# Antibody Fv design against diphthamide biosynthesis protein 3

The target is the eukaryotic diphthamide biosynthesis protein 3.

Target sequence: MSYDEVEIEDMQWNEDLKAFTYSCPCGDLFQITLEELKAGEDIAHCPSCTLYISVIYDPADFQDTEPKPPDIVPPMEPPTAVA

Starting Fv, numbered sequentially along each chain: VH: DVQLQESGPSLVKPSQTLSLTCSVTGDDILNEFLSWIRKFPGNRLEYMGYVVEEDLSVYNPSLKSRISITRDTSKNQYYLDLNSVTTEDTATYYCANIAHDYWGQGTLVTVSA VL: DIVLTQSPATLSVTPGNSVSLSCRASQSIYRYLHWYQQKSHESPRLLIKAASTRLSGIPSRFSGSGSGTDFTLSINSVETEDFGMYFCQQIYTTLSTFGGGTKLEIK

A model of the two together, with the target as the first chain:
Amino acid sequence: MSYDEVEIEDMQWNEDLKAFTYSCPCGDLFQITLEELKAGEDIAHCPSCTLYISVIYDPADFQDTEPKPPDIVPPMEPPTAVA
Amino acid sequence: DVQLQESGPSLVKPSQTLSLTCSVTGDDILNEFLSWIRKFPGNRLEYMGYVVEEDLSVYNPSLKSRISITRDTSKNQYYLDLNSVTTEDTATYYCANIAHDYWGQGTLVTVSA
Amino acid sequence: DIVLTQSPATLSVTPGNSVSLSCRASQSIYRYLHWYQQKSHESPRLLIKAASTRLSGIPSRFSGSGSGTDFTLSINSVETEDFGMYFCQQIYTTLSTFGGGTKLEIK
């Protein structure tokens, strides 16, 4: 149901918003904030319309504090987004 | 400036198809996203659906079996078809680009025998 | 569907006083909420987008606040031109929904 799937590397960082942005067909910008990325969100919403995009990124890039090895971490299920 | 204007019948009989046209004039940069919204007697608003780009349409599930929203970009026109209407479909119908706050003036459609 | 509950349904106010209109969402919609004004025989007019961003041309007496599930539209020093219907709209999900509206009327 997302309008598109976008690699975070193709998005633009906006310092005032503290968010990655990407052009929306409505003329505004899809946004996903650094805070949302750290919380594991992968949807960038448009503040003006109902469209949204799926953001493809490595969650580890936004987990500043990973105190333990991954072999005991409960499964994180980002792989289902690949389908 | 962008201007939206709804056109179509003001009276439709039950079981018929309601067909409306939204004409967009002015700067075309905002033609990529168009919604249909209706206001019932009693001031309740319902988002009916929208169309964006290459025939990607999203419809209110309550209308999904009866609604079609399409566009003709060569004419800058958008169309609403609502099949099998009943008196409960009596409402003022708006076309809108909600992202830029462009609304048509609205057209009252009465469904009555 | 995300249900938006607006309260009160009717709010009577003397011009010059300030009011707050409430919109509550059935689940978190973050900041993805719009506020509209609609006067009799007019189309809706967007006042506030994304919970708190006032559109150009909207008087500064209008402001929006809130996030998550609880949102407020504030009107400081209501003027006679402000009477009418106010609607909230969520734009968080693919299909938008509207609140039931608050009627602002002269006391």
């Amino acid at each position: 149901m997302s309008y598109d799937e976008v690699e975070i590397e193709d998005m633009q960082w906006n310092e005032d918003l503290k968010a990655f942005t990407y052009s929306c067909p409505c003329g505004d910008l899809f946004q996903i904030t650094l805070e949302e990325l750290k919380a594991g969100e992968d949807i960038a919403h448009c503040p003006s319309c109902t469209l949204y995009i799926s953001v493809i990124y490595d969650p580890a890039d936004f987990q500043d504090t990973e105190p333990k090895p991954p072999d005991i971490v409960p499964p994180m299920e980002p792989p289902t987004a690949v389908a | 400036d962008v201007q939206l204007q709804e056109s179509g019948p003001s009276l439709v009989k039950p079981s018929q198809t309601l067909s409306l046209t939204c004409s967009v004039t002015g700067d075309d940069i905002l033609n990529e996203f168009l919604s249909w919204i209706r206001k019932f007697p009693g001031n309740r608003l319902e988002y009916m659906g929208y169309v964006v780009e290459e025939d990607l349409s999203v419809y209110n599930p309550s209308l999904k079996s009866r609604i079609s929203i399409t566009r003709d970009t060569s004419k800058n026109q958008y169309y609403l078809d609502l099949n099998s209407v009943t008196t409960e479909d009596t409402a003022t119908y708006y076309c809108a680009n909600i992202a830029h706050d462009y609304w048509g003036q609205g057209t009252l459609v009465t469904v009555s025998a | 569907d995300i249900v938006l509950t607006q309260s009160p349904a009717t709010l009577s106010v003397t011009p010059g006083n300030s009011v707050s209109l409430s919109c509550r969402a059935s689940q978190s919609i973050y900041r993805y909420l719009h506020w509209y004004q609609q006067k009799s025989h007019e189309s809706p007019r967007l006042l506030i987008k994304a919970a708190s961003t006032r559109l150009s041309g909207i008087p500064s007496r209008f402001s929006g606040s809130g996030s998550g599930t609880d949102f407020t539209l504030s009107i400081n020093s209501v003027e006679t031109e402000d009477f009418g219907m106010y609607f909230c709209q969520q734009i968080y999900t693919t299909l938008s929904t509207f609140g039931g509206g608050t009627k602002l009327e002269i006391k």

Every structure and binding effect described here is a computational prediction, not a measurement.

## Mutant 1: heavy-chain F33D

Engineered into the starting design, heavy-chain F33D greatly loosens predicted binding. F33, in CDR-H1, rests against target C26, C49 and L51, whereas the aspartate mutant cannot be placed reliably on the target. A carboxylate probably suits this largely nonpolar patch poorly. The starting design remains the current lead.

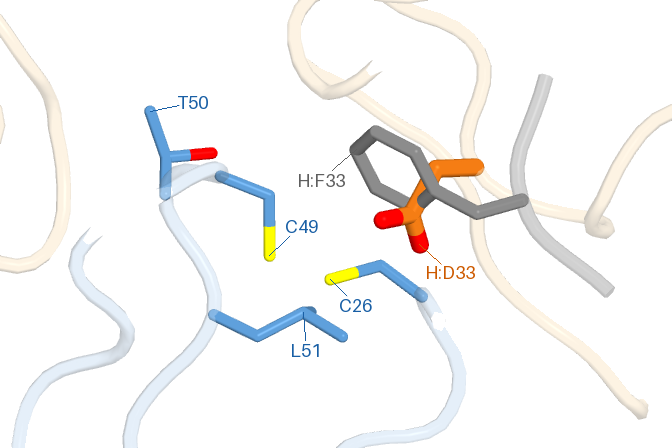
Heavy-chain F33D beside target C26, C49, T50 and L51, with the old side chain gray, the new one orange and target residues blue. These views use one predicted model apiece and draw its polar contacts as dashes; the text follows the consensus of the predictions, so the two can differ.

## Mutant 2: light-chain K49H

Computationally, light-chain K49H binds unfavorably compared with the current lead. This framework lysine forms a salt bridge with target D28 and a hydrogen bond to target S48. Histidine is shorter and mostly neutral, so it likely cannot maintain the charge pair. The mutant has no well-defined binding mode and is dropped.

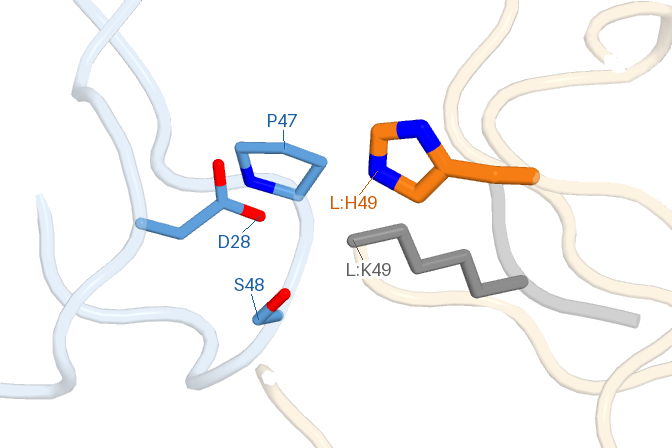
Light-chain K49H with target D28, P47 and S48.

## Mutant 3: light-chain K49Q/Y92Q

Swap in light-chain K49Q/Y92Q and the Fv ends up a much weaker predicted binder. The pair removes both the charge facing target D28 and the CDR-L3 ring lying against target H45, where Y92 also makes a backbone hydrogen bond. No dependable complex emerges, and this mutant alone cannot divide the loss between the mutations. Neither is kept.

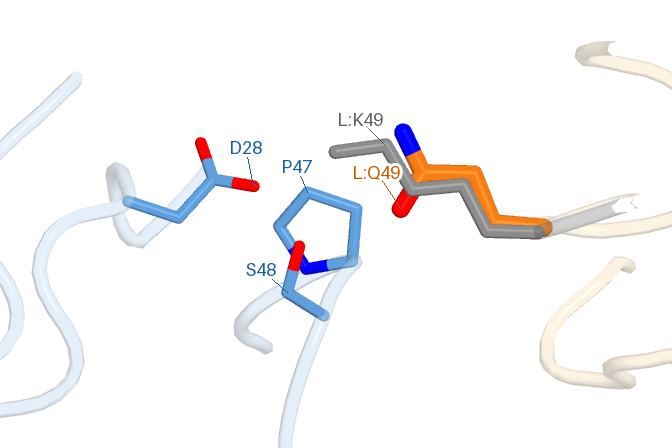
Light-chain K49Q laid onto the earlier design's pose, with target D28, P47 and S48.

## Mutant 4: light-chain K49Q

For light-chain K49Q alone, the predicted verdict is a severely impaired binder. Its placement is again uncertain, and the large loss does not require Y92Q. Glutamine can hydrogen-bond but cannot form a salt bridge. Together with the histidine result, this suggests that target D28 needs a positive partner, and the lysine stays.

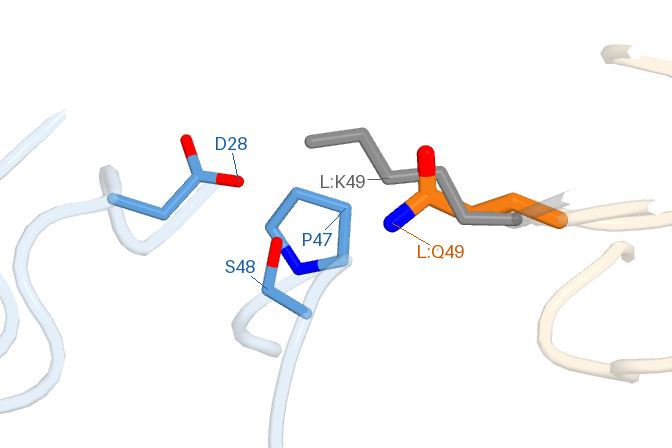
Light-chain K49Q near target D28, P47 and S48.

## Mutant 5: light-chain S96I

Following light-chain S96I, the Fv is predicted to bind more weakly. The CDR-L3 serine only grazes target T50, and the isoleucine mutant yields no trustworthy geometry. A larger, branched side chain may crowd this spot or distort the loop. Serine is retained.

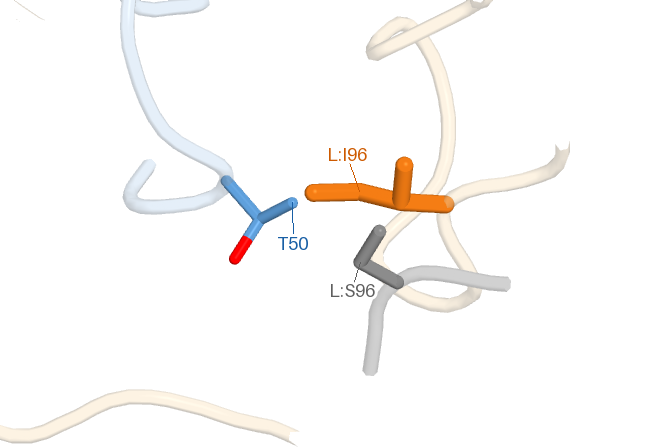
Light-chain S96I next to target T50.

## Mutant 6: heavy-chain H100F

Predicted binding, given heavy-chain H100F, rises sharply. H100, in CDR-H3, contacts target C26 and hydrogen-bonds to its backbone. Phenylalanine gives up both interactions and merely brushes target S48 and T50.

The surrounding heavy chain shifts too. I98 gains contact with target C49, F33 trades target C49 for Y3 and P25, and V52 leaves target L51. The benefit may come from this repacking, since the new ring's own contacts explain little. This mutant becomes the current lead.

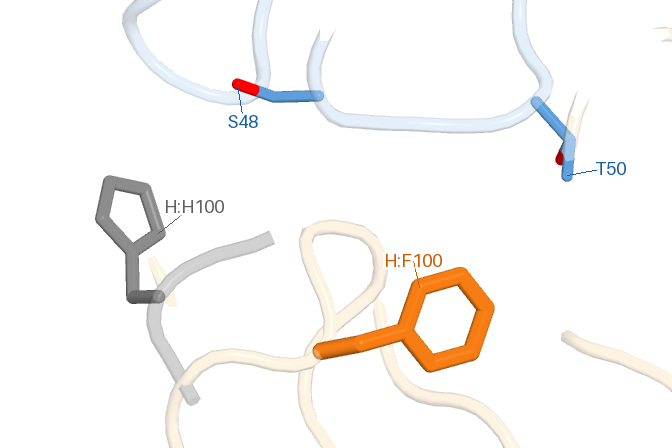
Heavy-chain H100F with target S48 and T50, the old binder laid onto the new pose.

## Mutant 7: light-chain Y92H

Introduced into the current lead, light-chain Y92H loosens modelled binding. Tyrosine sits firmly against target H45, while histidine hardly reaches it, and light-chain Y32 also loses contact with target C46. The smaller, more polar ring seems to cover this surface less well. Y92 stays.

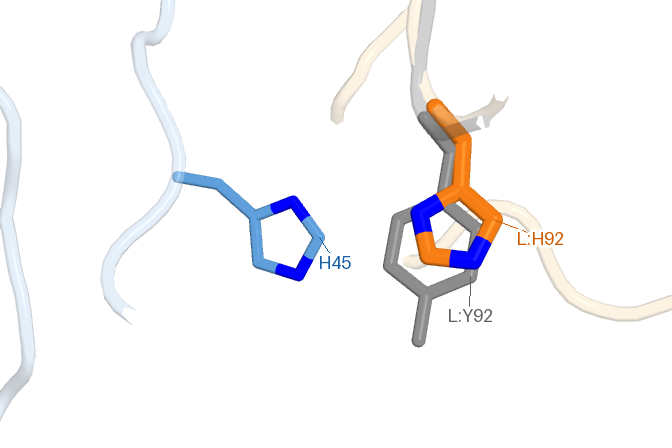
Light-chain Y92H beside target H45.

## Mutant 8: light-chain H34T/I91T

In the calculations, light-chain H34T/I91T binds very unfavorably compared with the current lead. H34, in CDR-L1, contacts target S48 and hydrogen-bonds to its backbone, while I91, in CDR-L3, spans target P47, S48, C49 and T50. The double mutant finds no convincing position. Shortening both side chains plausibly leaves this target loop unsupported, though their separate effects are unresolved here. The pair is discarded.

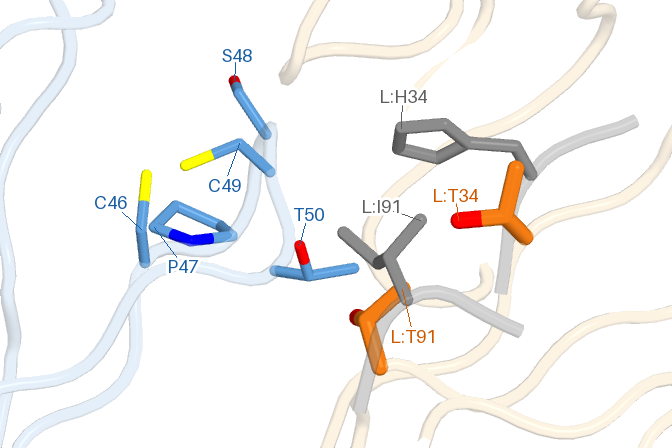
Light-chain H34T/I91T with target C46, P47, S48, C49 and T50.

## Mutant 9: heavy-chain E32T

With heavy-chain E32T swapped in, the Fv ends up a stronger predicted binder. Neither side chain at this CDR-H1 position touches the target consistently, so contacts do not explain the gain. Removing a negative charge may ease repulsion from the acid-rich target. The current lead now carries heavy-chain E32T/H100F.

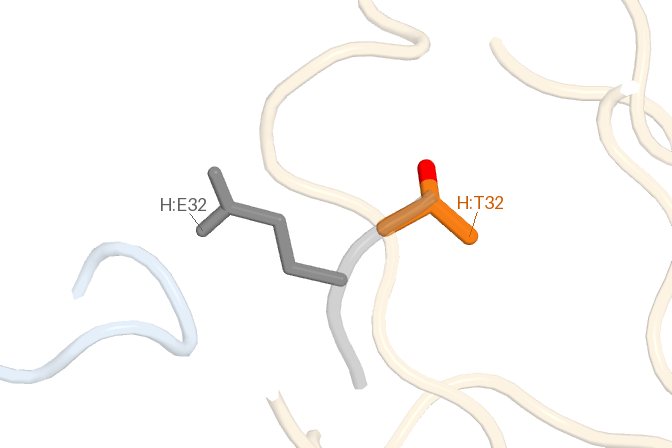
Heavy-chain E32T, the old binder laid onto the new pose, with no target residue close enough to be drawn.

## Mutant 10: heavy-chain L56N

The verdict on heavy-chain L56N is an equivalent predicted binder. The CDR-H2 leucine lies against target M1 and Y3. Asparagine makes no lasting contact, but heavy-chain E53 now packs against target Y3. Either the leucine contributes little at the target's N-terminus or its neighbor compensates. The mutation is not carried forward.

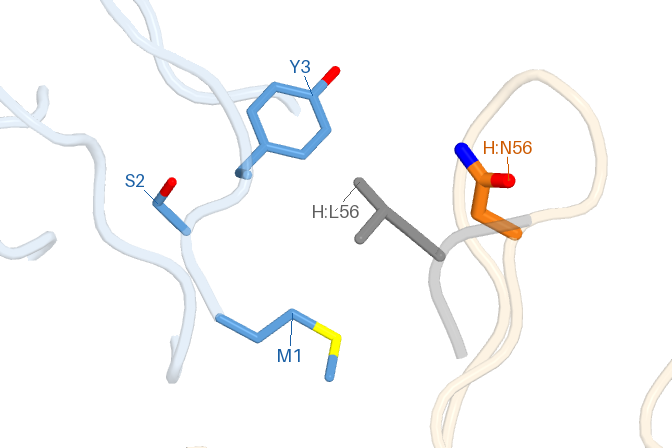
Heavy-chain L56N near target M1, S2 and Y3.

## Mutant 11: heavy-chain F33G

After heavy-chain F33G, the Fv is expected to bind about as strongly as before. In the current lead, F33 rests on target P25. With the ring gone, heavy-chain T32 takes over that contact, while heavy-chain I98 loses target C49.

The ring therefore looks dispensable in this background. The F33D penalty may reflect the added charge, although that mutant predates the repacking. F33 is retained.

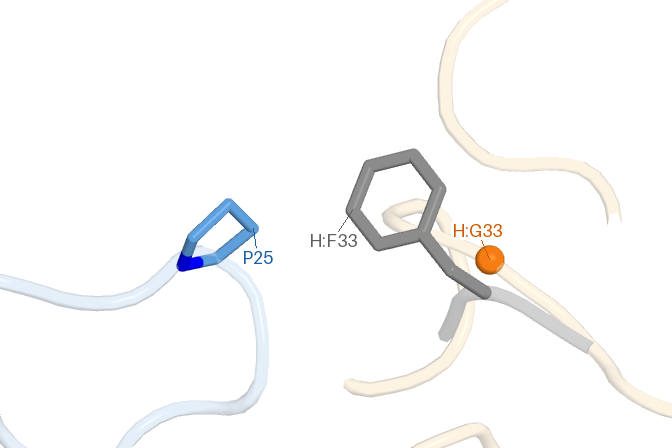
Heavy-chain F33G beside target P25.

## Mutant 12: heavy-chain I98Y

Modelled binding, given heavy-chain I98Y, drops steeply. Isoleucine and tyrosine at this CDR-H3 position both meet target C26, C49 and L51, so the contacts alone do not account for the loss. A compact aliphatic group may fit this patch better than a long ring with a hydroxyl. I98 stays.

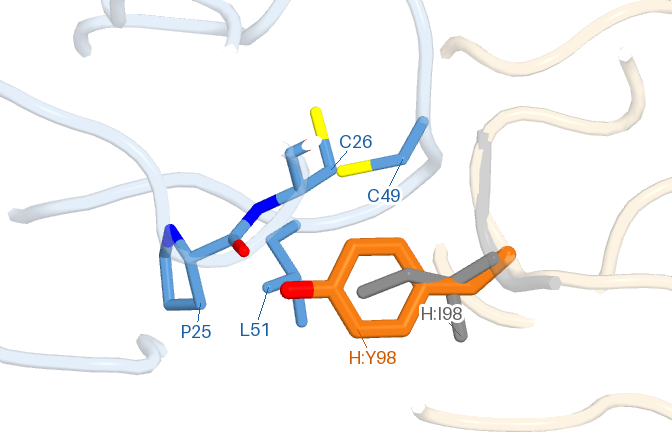
Heavy-chain I98Y with target P25, C26, C49 and L51.

## Mutant 13: light-chain R31Y

Built into the current lead, light-chain R31Y loosens predicted binding. The CDR-L1 arginine hydrogen-bonds to target Q31. Tyrosine instead meets P78 and P79 in the target's C-terminal tail, and light-chain K49 picks up contact with target A81 and a hydrogen bond to the target V82 backbone. These tail contacts apparently fail to replace the original hydrogen bond and positive charge. R31 is kept.

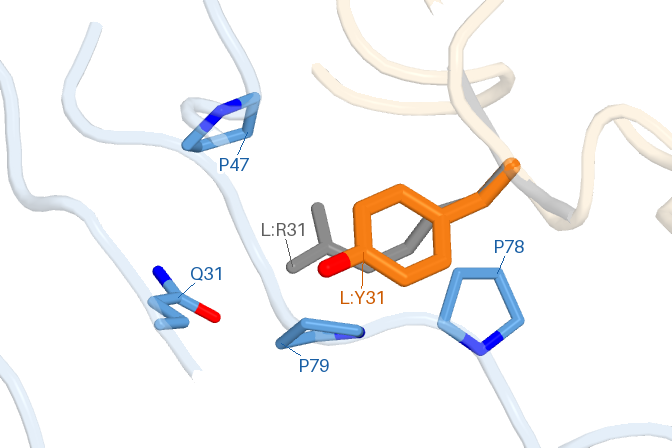
Light-chain R31Y with target Q31, P47, P78 and P79, the old binder laid onto the new pose.

## Mutant 14: light-chain H34T

Computationally, light-chain H34T alone binds less favorably than the current lead. Threonine appears too short to reach target S48, losing both the packing and the backbone hydrogen bond, and light-chain A50 slips off target P47.

Gains elsewhere do not make up for this. Heavy-chain V52 reaches target L51, light-chain T94 meets target Y52, and the light-chain Y92 backbone hydrogen-bonds to target H45. The loss is milder than with H34T/I91T, hinting that I91 also matters, though the backgrounds differ. H34 stays.

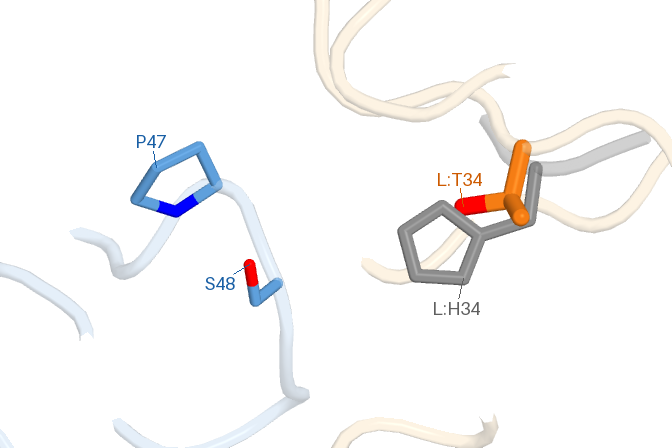
Light-chain H34T beside target P47 and S48.

## Mutant 15: heavy-chain V52I with light-chain L55M

Swap in heavy-chain V52I and light-chain L55M, and the result is a stronger predicted binder. In CDR-H2, isoleucine keeps valine's contact with target Y3 and may cover the ring more fully. In CDR-L2, neither leucine nor methionine steadily engages the target. The contacts offer no clear explanation, and neither mutation can be credited individually. Both join the current lead.

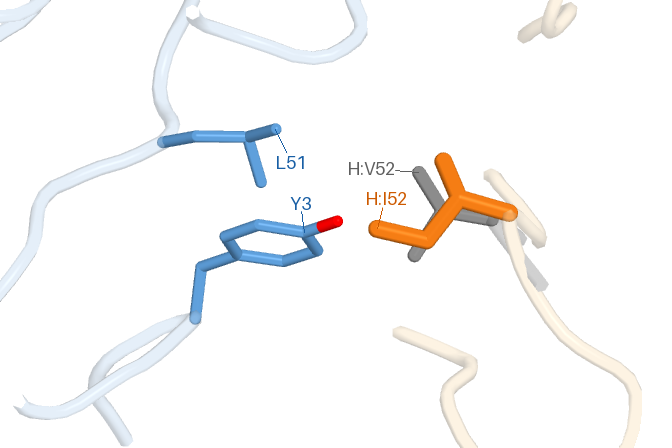
Heavy-chain V52I with target Y3 and L51.

## Mutant 16: heavy-chain I98Y

For heavy-chain I98Y in the updated lead, the computed verdict is a badly impaired binder. Isoleucine contacts target C26 and C49. Tyrosine lies against target P25, C26 and L51 and hydrogen-bonds to the P25 and C26 backbone, but it leaves C49, and heavy-chain Y50 loses target L51. The repeated loss, despite new hydrogen bonds, supports a poor fit for the ring. Isoleucine is retained.

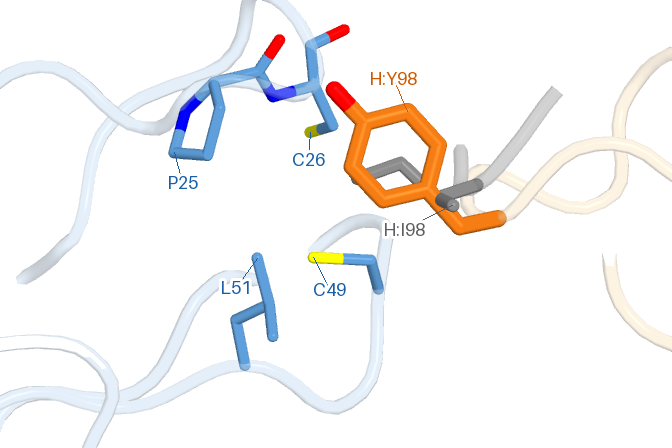
Heavy-chain I98Y against target P25, C26, C49 and L51.

## Mutant 17: heavy-chain L56N with light-chain T94L

Following heavy-chain L56N and light-chain T94L, predicted binding is about as strong as before. Heavy-chain N56 gives up a faint contact with target Y3. In CDR-L3, threonine only skims target T50 and Y52, whereas leucine packs against target M1, L51 and Y52. Since L56N was neutral earlier, the added hydrophobic contact probably offers little. Neither mutation is adopted.

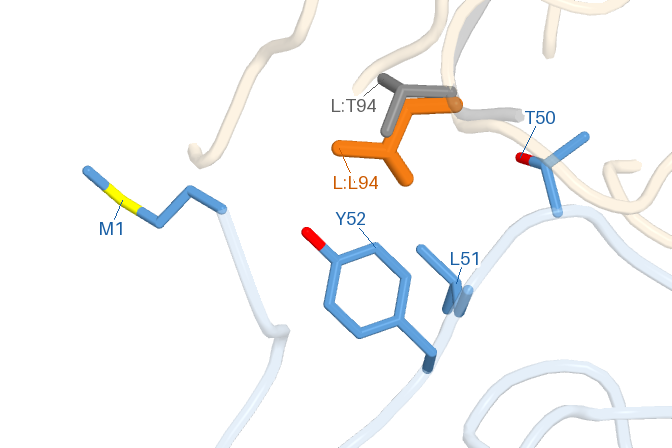
Light-chain T94L with target M1, T50, L51 and Y52.

## Mutant 18: light-chain T94L/S96G

Predicted binding, given light-chain T94L/S96G, stays level. L94 again meets target M1, L51 and Y52, and its backbone hydrogen-bonds to target T50. Heavy-chain Y50 also gains a hydrogen bond to that threonine, which light-chain G96, like serine, touches only lightly. Glycine's tolerance in this pair is consistent with a preference for small residues at light-chain position 96. The current lead is unchanged.

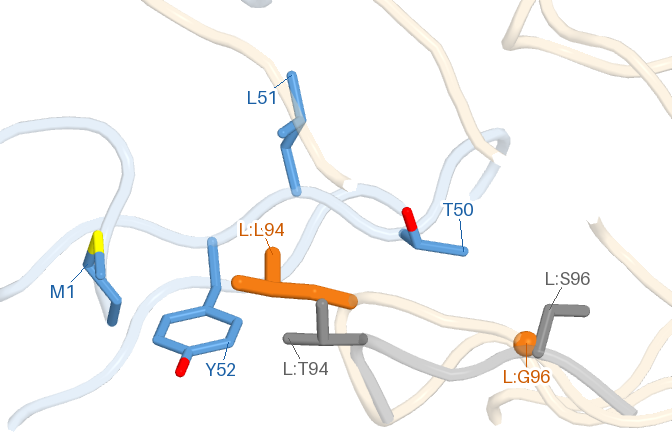
Light-chain T94L/S96G with target M1, T50, L51 and Y52.

## The best design

Mutant 15 is the best overall, carrying heavy-chain E32T/V52I/H100F and light-chain L55M. It is predicted to bind far better than the starting Fv, with a well-defined modelled interface.

Final sequence: VH: DVQLQESGPSLVKPSQTLSLTCSVTGDDILNTFLSWIRKFPGNRLEYMGYVIEEDLSVYNPSLKSRISITRDTSKNQYYLDLNSVTTEDTATYYCANIAFDYWGQGTLVTVSA VL: DIVLTQSPATLSVTPGNSVSLSCRASQSIYRYLHWYQQKSHESPRLLIKAASTRMSGIPSRFSGSGSGTDFTLSINSVETEDFGMYFCQQIYTTLSTFGGGTKLEIK

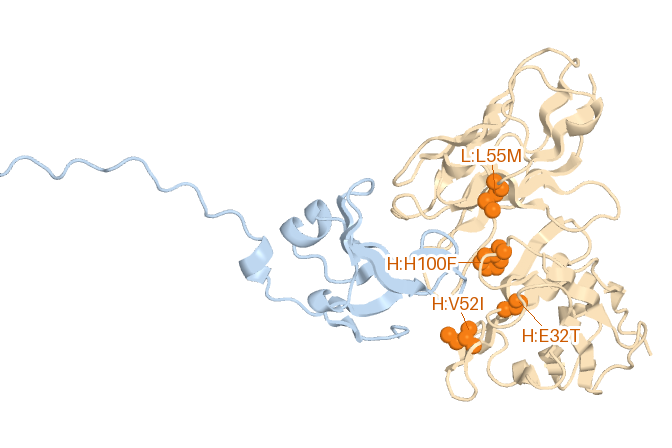
The final complex, with the target pale blue, the binder pale orange and side chains that differ from the start as orange spheres.

## What this target wants from a binder

The predictions favor a light chain that holds the target's H45–T50 stretch and its polar neighbors. Light-chain K49 supplies a long positive side chain for target D28, H34 a hydrogen bond to the target S48 backbone, R31 a donor for target Q31, and Y92 a large ring for target H45. Light-chain I91 provides nonpolar cover for target P47–T50, although it was never mutated alone.

On the heavy chain, they favor compact aliphatic I98 against target C26 and C49, phenylalanine over histidine at position 100, and threonine over glutamate at position 32. Heavy-chain I52, against target Y3, is supported only together with light-chain M55. Heavy-chain position 56 and light-chain position 94 appear permissive, as does glycine at heavy-chain position 33 in the repacked interface.

The predictions argue against neutralizing light-chain K49, shortening light-chain H34 or Y92, or trading light-chain R31 for tyrosine. They also disfavor bulk at light-chain position 96, aspartate at heavy-chain position 33 and tyrosine at heavy-chain position 98. Extra contacts with the target's termini bring no predicted gain in these mutants, so the predictions favor preserving the fit around its cysteine-bearing loops.